The starting design is an antibody Fv directed at Protein BatD from an unclassified Candidatus Omnitrophota bacterium. Its CDR-H3 loop lies along a target strand, pairing backbone to backbone, while its light-chain loops meet a neighbouring group of glutamates.

Target, possibly a single domain of BatD: MFRAILVSLATLLGSAIAEAAPDQAGPPDVQLSVQVDRTTVDVGEQLALTITVEGNVQQVELEPVEFPKAFRVVAQSRSTHLAMEAGQVKRSISLVYALTALEPGQFTLGPFEARRRGQSLLSDPLEITVNKPALPPTLEPSERFVL

Starting design: VH: QVQLQESGPGLVKPSETLSLTCTVSGGSISNSSYYWGWIRQPPGKGLEWIGSIYSDGDTSYNPSLKSRVTISVDTSKNQFSLKMNSMTAADTAVYYCARRQRQSNDFIITFYYFYFEYWGQGTLVTVSS VL: QSALTQPPSVSGAPGQRVAISCTGSSAKFGSPIRRHWYQQLPRTAPKLLIYGSDKRPSGVPDRFSGSQSGTSASLVITGLQPEDEADYFCQSRTLGSDHLVFGTGTKVTVL

Predicted complex (target, then binder):
Amino acid sequence: MFRAILVSLATLLGSAIAEAAPDQAGPPDVQLSVQVDRTTVDVGEQLALTITVEGNVQQVELEPVEFPKAFRVVAQSRSTHLAMEAGQVKRSISLVYALTALEPGQFTLGPFEARRRGQSLLSDPLEITVNKPALPPTLEPSERFVL
Amino acid sequence: QVQLQESGPGLVKPSETLSLTCTVSGGSISNSSYYWGWIRQPPGKGLEWIGSIYSDGDTSYNPSLKSRVTISVDTSKNQFSLKMNSMTAADTAVYYCARRQRQSNDFIITFYYFYFEYWGQGTLVTVSS
Amino acid sequence: QSALTQPPSVSGAPGQRVAISCTGSSAKFGSPIRRHWYQQLPRTAPKLLIYGSDKRPSGVPDRFSGSQSGTSASLVITGLQPEDEADYFCQSRTLGSDHLVFGTGTKVTVL
């Protein structure tokens, strides 16, 4: 009967997952989850951040997704998934961002907010650690003359 | 280029109703990429958002004003309007209409910023006996 | 106040740098809430100056820049010019709503 009953979508992998909760009373029309495939990377490596919005169909509003300047978006994609639940169509839209880490440090991704019909869902922030990579070995003088 | 122009009375008596109209030219009020808003500014003071409307009639109001404000749209005239009941001297202000950004996407998720890009010139409304 | 707070006034000589803060509570104005900035010349309508906290519309000089850290945002004017004398307002929505709030406003005076 009540198809909008909240489900925690935090069922994923060894990655960090952030879930949103509604700010208003009543069951939300949509669910929001955010996950990353890893929370620790080296400078120059990539991670994938996935924002998933699941709802019964209707406009969902987000502000443009932006990341700290320590990351560059190098790819993004969108996918749509349909499912039937208790005779109702459920739609899931995933926004995937491939991020290259540019600077060492500790950074916060999000939180992200999805809104529909006056209701709001806010994800938890995700903490990312970016390490400085090990320096490559110094070339020996004799190795330089080989080339 | 879109242009907005406010029209309506410059003088309203206390306890009466203000009625203002914003005429949109150089663009369509039905454009799915935008919301349309009313903002006011008492003389020498700051800006206060009154409310916004989408072309389908969906509205959002400043909670402090909601009980006495109605915003409506007339797509056939390319206009939207403000009605504010029970005017008092504290409602004396310059009233602006403005266009708010709404970035429609192709399907379900809309990406948008909440800013006003184009403003009318404003109209002074004085509440005085 | 539960508003976006700005200093009432700032001043600078031509060529100098001024900065205007815009601060709100974390409950209503924390991430991901962005700041927009408007310039209002005397007896004119506000004009969009900065959006999305740090982006300039076409036609806005690069001496205007914006930034945001958490609940606090800043508008910076470098190379201050006489025509920059105006009122400046930040603006955002509140978290969890589409209710819009303007900052208290800052008068910039060019000495």

Every structure and binding outcome here comes from computation, not experiment. Numbering runs sequentially along each chain instead of following an antibody scheme. Each candidate is built on and compared with the working design, the best one so far.

## Candidate 1

Heavy-chain Ile109 rests against target Val53, Val60, Leu62 and Ile93, and heavy-chain Thr110 pairs its backbone with target Val60 and Leu62. Would heavy-chain I109L+T110I be a step backward for this binder?

No, the prediction is more like standing still, and neither mutation is kept. Leu109 trades target Val53 for Leu95, while Ile110 retains the backbone bonds and adds packing on target Gln59 and Glu61. Both mutations may be harmless, or their effects may cancel.

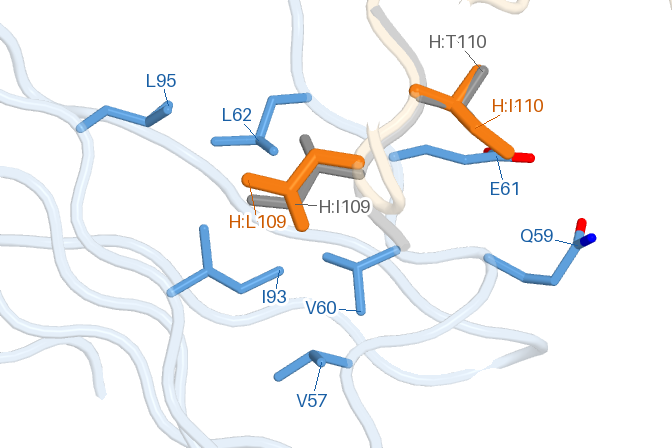
Heavy-chain I109L+T110I, with old side chains in gray, new ones in orange and target residues, including Gln59, Val60, Leu62 and Leu95, in blue. Throughout, dashed lines are the polar contacts of just the one model drawn; the text follows the consensus of the predictions, so the two can differ.

## Candidate 2

Heavy-chain Phe111 lies against target Leu62 and Leu95. Heavy-chain Tyr113 touches target Pro64 and hydrogen-bonds to Glu66. Could heavy-chain F111R+Y113H give the binder a tighter hold?

No, the predicted hold is far looser, and the pair is dropped. No reliable bound structure emerges. A charge among leucines is probably costly, though losing the tyrosine may contribute.

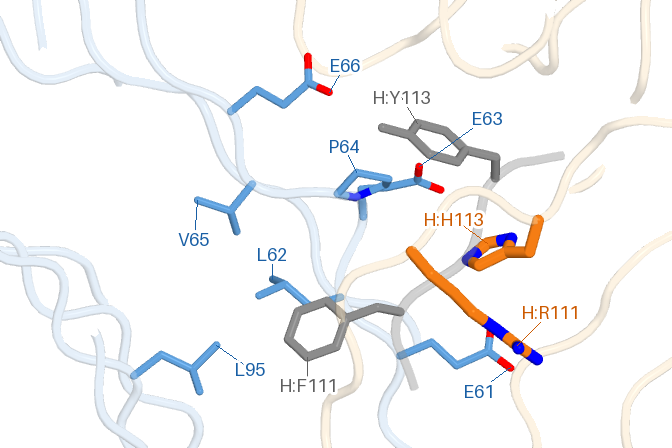
Heavy-chain F111R+Y113H with target Leu62, Pro64, Glu66 and Leu95.

## Candidate 3

Heavy-chain Phe111 covers the same leucines, and the backbone of light-chain Gly96 hydrogen-bonds to target Glu113. Does heavy-chain F111H + light-chain G96F hurt or help binding?

It hurts predicted binding badly and is discarded. The binder cannot be placed with confidence. Histidine may be too polar for the leucines, but the added light-chain bulk could also be responsible.

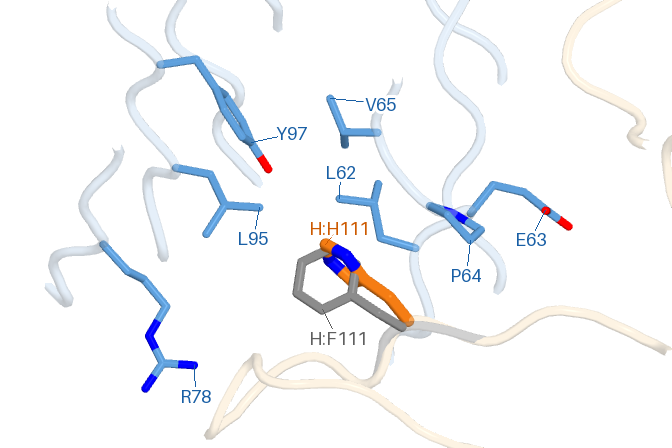
Heavy-chain F111H with target Leu62, Pro64 and Leu95.

## Candidate 4

Heavy-chain Ile109 and Phe111 share the hydrophobic patch around target Leu62. How would heavy-chain I109L+F111D change the interaction?

It is predicted to weaken it greatly, so the working design stands. The new contacts are too uncertain to read. Since I109L is tolerated in candidate 1, suspicion falls on the aspartate, whose charge is expensive to bury.

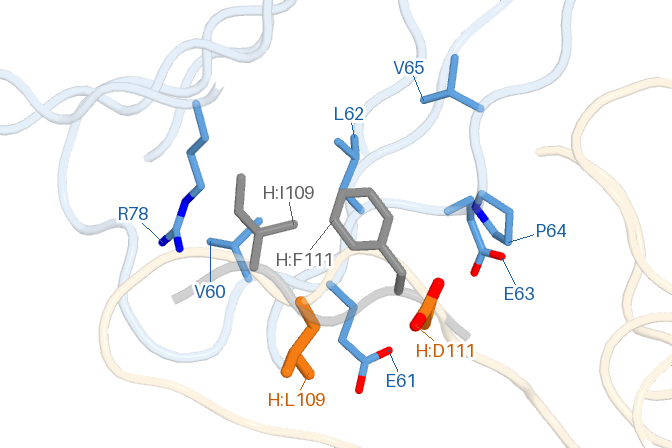
Heavy-chain I109L+F111D with target Val60, Leu62 and Pro64.

## Candidate 5

Light-chain Gly96 reaches target Glu113 through its backbone. Does the light-chain G96Q variant gain or lose affinity?

Neither: computed affinity is about the same, and glycine stays. Gln96 preserves the backbone bond and leans on target Ser120 and Leu122. There seems to be room for a side chain here, with little reward for this one.

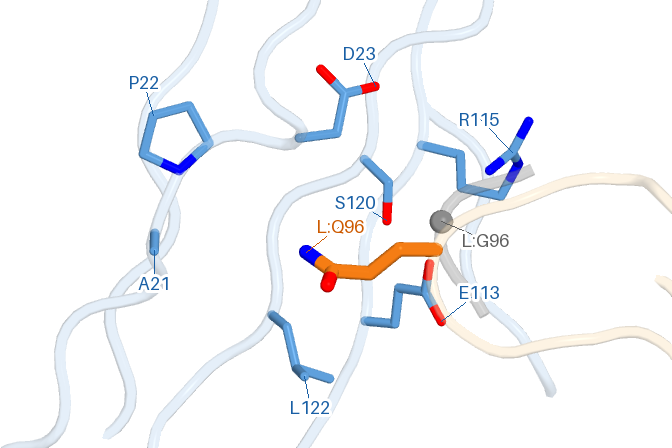
Light-chain G96Q with target Glu113, Ser120 and Leu122.

## Candidate 6

Light-chain Pro32 only grazes target Glu63, Pro111, Glu113 and Leu122. Does light-chain P32I favour binding or disfavour it?

It disfavours modelled binding and is rejected. No dependable bound arrangement is found, and such faint original contacts do not explain the loss. Proline's rigid ring may help to shape CDR-L1.

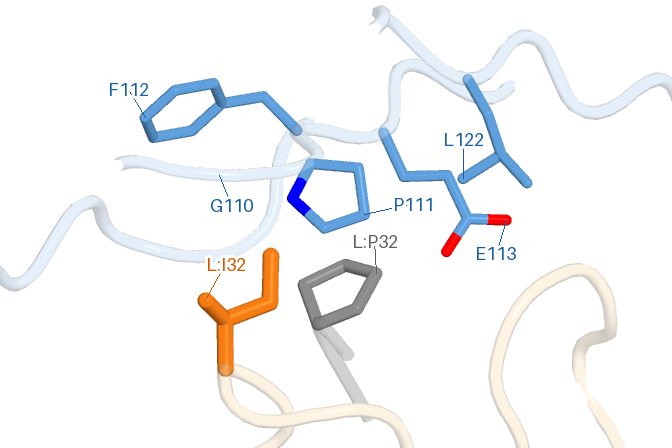
Light-chain P32I with target Pro111, Glu113 and Leu122.

## Candidate 7

Heavy-chain Phe107 leans on target Arg91. Heavy-chain Tyr112 packs against and hydrogen-bonds to target Glu61, and pairs its backbone with Leu62. Would heavy-chain F107G+Y112K be a step backward?

No, it is a large predicted step forward and becomes the working design. Lys112 keeps the packing and backbone pairing and forms a salt bridge with target Glu61, despite the like charge of target Arg115 nearby. Gly107 just brushes target Gln59. Elsewhere, light-chain Pro32, Asp54 and Arg93 gain packing on target Leu122, Lys69 and Glu63 respectively, while heavy-chain Ile109 leaves target Val53. The charge pair may help, and glycine may let the loop settle, but neither mutation is tested alone.

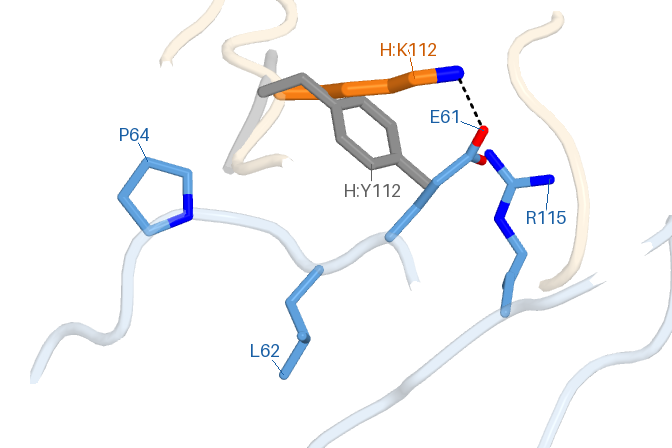
Heavy-chain Y112K with target Glu61, Leu62 and Arg115.

## Candidate 8

Heavy-chain Ser33 has no lasting target contact, and heavy-chain Thr110 bonds to the backbone of target Val60 and Leu62. Could heavy-chain S33N+T110I tighten the hold?

Yes, the computed hold is tighter, and both mutations are carried forward. Ile110 maintains the pairing and adds contact with target Gln59, while Asn33 finds no steady partner. Isoleucine suits a strand and offers more nonpolar surface than threonine, making it the likelier contributor, although an indirect effect of Asn33 remains possible.

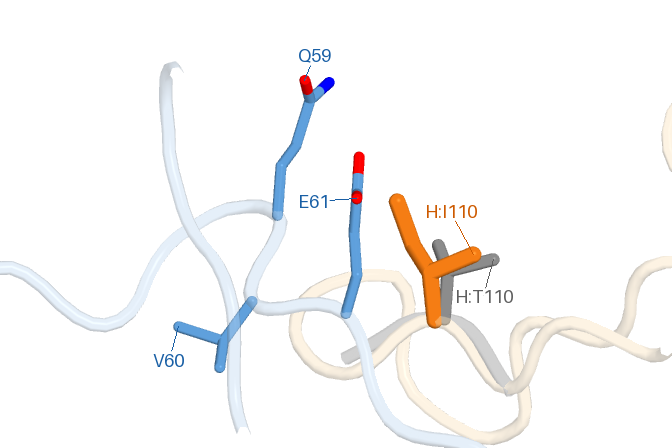
Heavy-chain T110I with target Gln59, Val60 and Glu61.

## Candidate 9

Light-chain Arg93 lies against target Glu63 and forms salt bridges with it and Glu113, close to target Arg115. Does light-chain R93G hurt or help?

It severely hurts predicted binding, so arginine stays. No trustworthy complex results. This lone mutation shows that the position matters, probably because glycine cannot bridge the glutamates and may also loosen the loop.

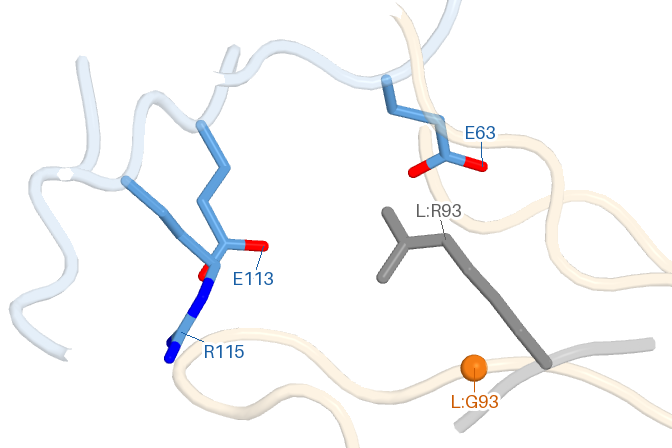
Light-chain R93G with target Glu63, Glu113 and Arg115.

## Candidate 10

Light-chain Ile33 makes only glancing contact with target Glu113. How would light-chain I33T change the interaction?

By prediction it likely wouldn't, and the mutation is not adopted. Thr33 skims target Glu63, and light-chain Pro32 gains contact with target Glu113. Position 33 appears peripheral with either side chain.

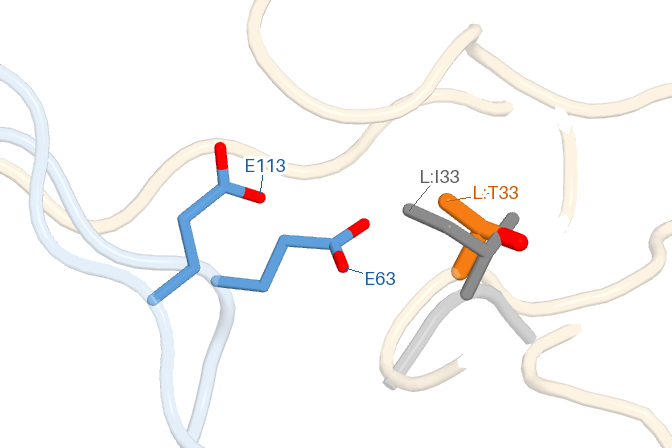
Light-chain I33T with target Glu63 and Glu113.

## Candidate 11

In the working design, heavy-chain Ile108 touches target Val57 and Ile93 and pairs its backbone with Gln59 and Val60. Does the heavy-chain I108D variant gain or lose affinity?

It gains predicted affinity and becomes the working design. Asp108 gives up target Val57, keeps the other contacts and forms a salt bridge with target Arg91. A positive partner at the rim of the hydrophobic patch probably makes the charge worthwhile.

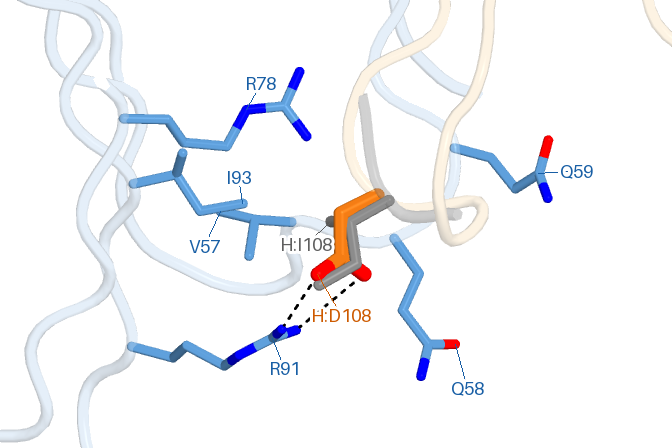
Heavy-chain I108D with target Val57, Gln59, Arg91 and Ile93.

## Candidate 12

Heavy-chain Ile109 now contacts target Val60, Leu62, Arg78 and Ile93, and heavy-chain Phe111 covers target Leu62, Pro64 and Leu95. Does heavy-chain I109L+F111Y favour binding or disfavour it?

It strongly disfavours computed binding and is set aside. Leu109 exchanges target Arg78 for Leu95, Tyr111 retains only target Leu62, and heavy-chain Gly107 loses its backbone pairing with target Gln59. The hydroxyl may fit the nonpolar patch poorly, and leucine's different branching may shift the loop.

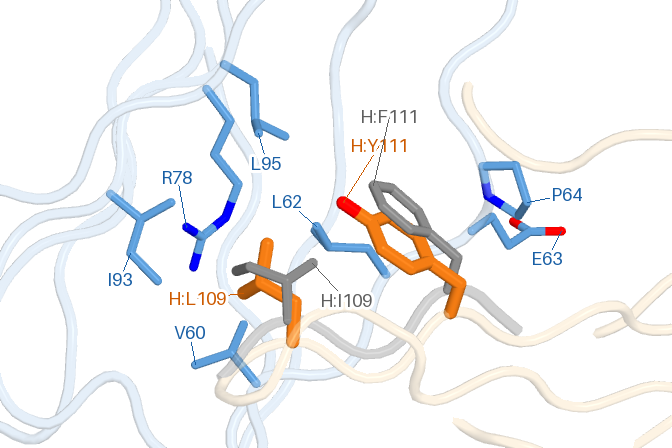
Heavy-chain I109L+F111Y with target Leu62, Pro64, Arg78 and Leu95.

## Candidate 13

Heavy-chain Phe111 sits on target Leu62, Pro64 and Leu95, while light-chain Gly96 bonds to target Glu113. Would heavy-chain F111Y + light-chain G96Q be a step backward?

Yes, predicted binding worsens sharply, and neither is kept. Tyr111 loses target Leu95, and Gln96 touches target Ser120 without the Glu113 bond. Target Arg78 switches its salt bridge from heavy-chain Asp106 to Asp108, and heavy-chain Ile109 trades target Val60 and Arg78 for Leu95. Tyrosine is the likelier cause, since G96Q alone is neutral, albeit in the starting design.

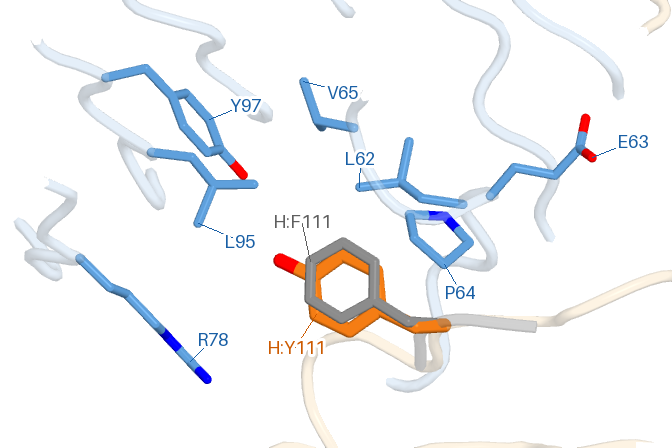
Heavy-chain F111Y with target Leu62, Pro64, Arg78 and Leu95.

## Candidate 14

Heavy-chain Asp58 has no consistent target partner, while heavy-chain Ile109 nestles among target Val60, Leu62, Arg78 and Ile93. Could heavy-chain D58Y+I109L give a tighter hold?

No, the modelled hold is much looser, and the pair is dropped. Tyr58 meets target Arg117 and the Gly118 backbone, and Leu109 swaps target Arg78 for Val53 and Leu95. Heavy-chain Tyr35, Asp56 and Tyr113 also gain polar contacts. However, heavy-chain Gly107 and Asp108 lose their backbone bonds to target Gln59. That fraying may outweigh the gains, and it echoes candidate 12, which also carries I109L.

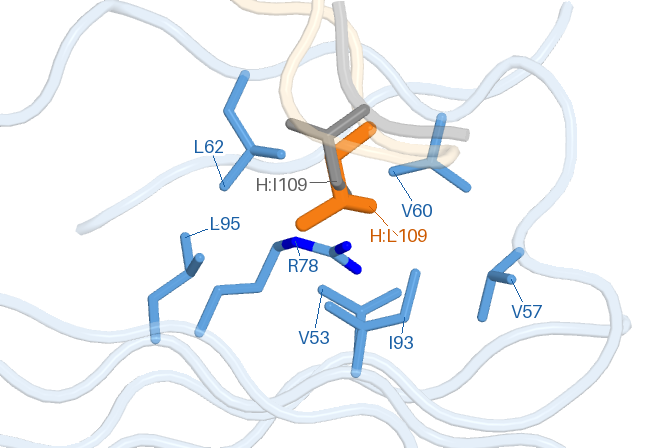
Heavy-chain I109L with target Val53, Val60, Leu62, Ile93 and Leu95.

## Candidate 15

Light-chain Arg34 forms a salt bridge with target Glu66, and light-chain Ser97 hardly reaches target Arg115. Does light-chain R34N+S97L hurt or help?

It hurts predicted binding and is rejected. Asn34 only brushes Glu66, Leu97 remains marginal, and heavy-chain Gly107 loses a hydrogen bond to target Gln59. The missing salt bridge is the probable cost, which new packing between light-chain Lys55 and target Glu66 apparently cannot repay.

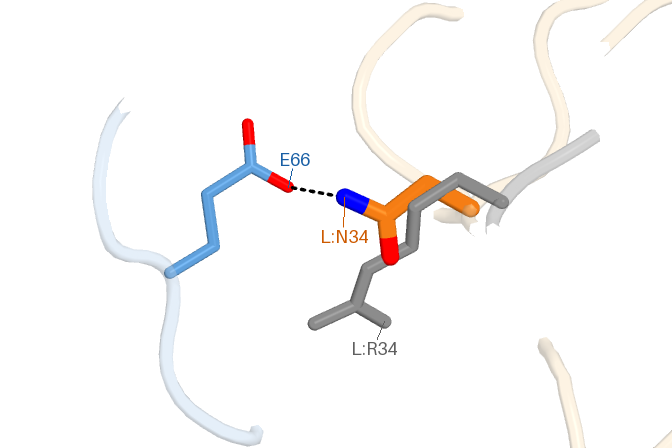
Light-chain R34N with target Glu66.

## Candidate 16

Light-chain Ser31 rests on target Pro111. Light-chain Asp98 forms a salt bridge with target Arg115 but lies near the like charge of Glu61. How would light-chain S31P+D98S change the interaction?

It is expected to weaken it, so the working design stands. Pro31 still touches target Pro111, and Ser98 hydrogen-bonds to target Arg115. That bond may be a poor substitute for a charge pair, or proline may strain CDR-L1.

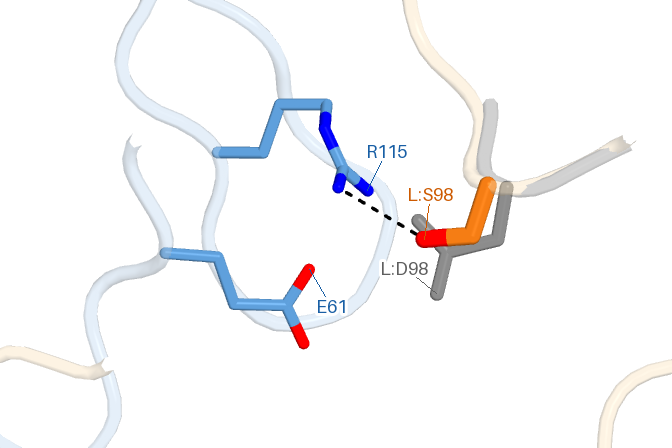
Light-chain D98S with target Glu61 and Arg115.

## Candidate 17

Heavy-chain Phe114 lies against target Glu63, and light-chain Gly52 scarcely meets target Glu66. Does the heavy-chain F114L + light-chain G52S variant gain or lose affinity?

Neither: predicted affinity is essentially unchanged, and the pair is not kept. Leu114 preserves the packing, Ser52 hydrogen-bonds to target Glu66, and light-chain Arg34 adds contacts with target Pro64 and Glu66. Heavy-chain Gly107 loses a hydrogen bond to target Gln59, so gains and losses may balance.

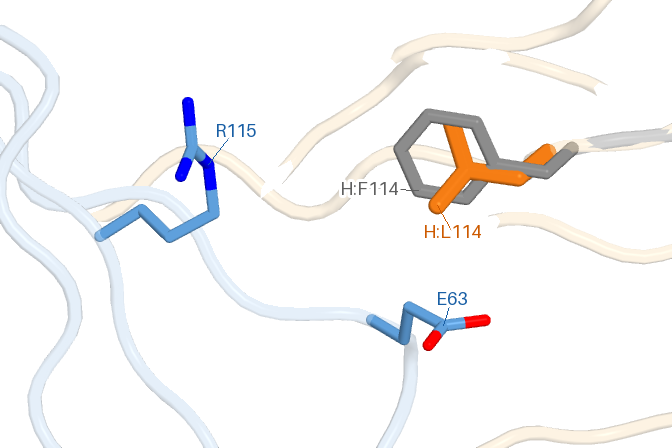
Heavy-chain F114L with target Glu63 and Arg115.

## The resulting design

The best design overall is candidate 11, which carries heavy-chain S33N+F107G+I108D+T110I+Y112K and the original light chain. Its interface is confidently modelled, and its predicted binding is far better than the starting design's.

Final design: VH: QVQLQESGPGLVKPSETLSLTCTVSGGSISNSNYYWGWIRQPPGKGLEWIGSIYSDGDTSYNPSLKSRVTISVDTSKNQFSLKMNSMTAADTAVYYCARRQRQSNDGDIIFKYFYFEYWGQGTLVTVSS VL: QSALTQPPSVSGAPGQRVAISCTGSSAKFGSPIRRHWYQQLPRTAPKLLIYGSDKRPSGVPDRFSGSQSGTSASLVITGLQPEDEADYFCQSRTLGSDHLVFGTGTKVTVL

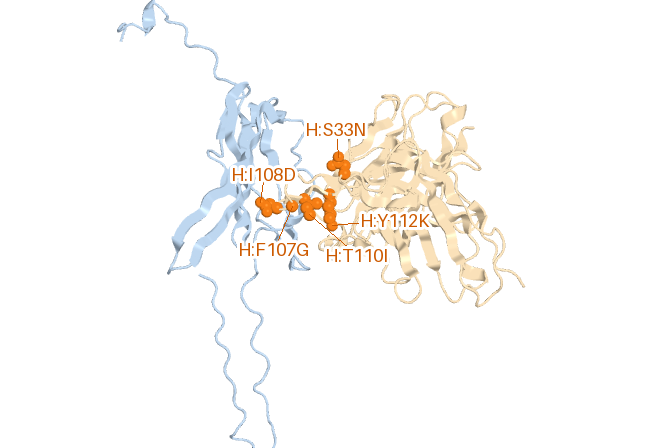
The final complex, with the target in pale blue, the binder in pale orange and side chains that differ from the start as orange spheres.

## What this target wants

The predictions favour a CDR-H3 whose backbone pairs with target Gln59, Val60 and Leu62, while heavy-chain Ile109 and Phe111 cover the hydrophobic patch around target Leu62, Ile93 and Leu95. Glycine at heavy-chain 107 and isoleucine at 110 suit this arrangement, though each improves the design only in a paired trial.

Around that core, they favour complementary charges. Heavy-chain Lys112 faces target Glu61, light-chain Arg93 faces target Glu63 and Glu113, and light-chain Arg34 and Lys55 face target Glu66. Heavy-chain Asp106 and Asp108 and light-chain Asp98 meet target Arg78, Arg91 and Arg115 respectively.

The predictions argue against a charged or more polar residue at heavy-chain 111: every candidate with arginine, histidine, aspartate or even tyrosine there fares far worse, although each carries a second mutation. Leucine at heavy-chain 109 never appears in an improvement. Light-chain Pro32 and Arg93 are best preserved, as probably are light-chain Arg34 and Asp98. Extra peripheral contacts bring little predicted benefit, especially when backbone pairing is lost along the way.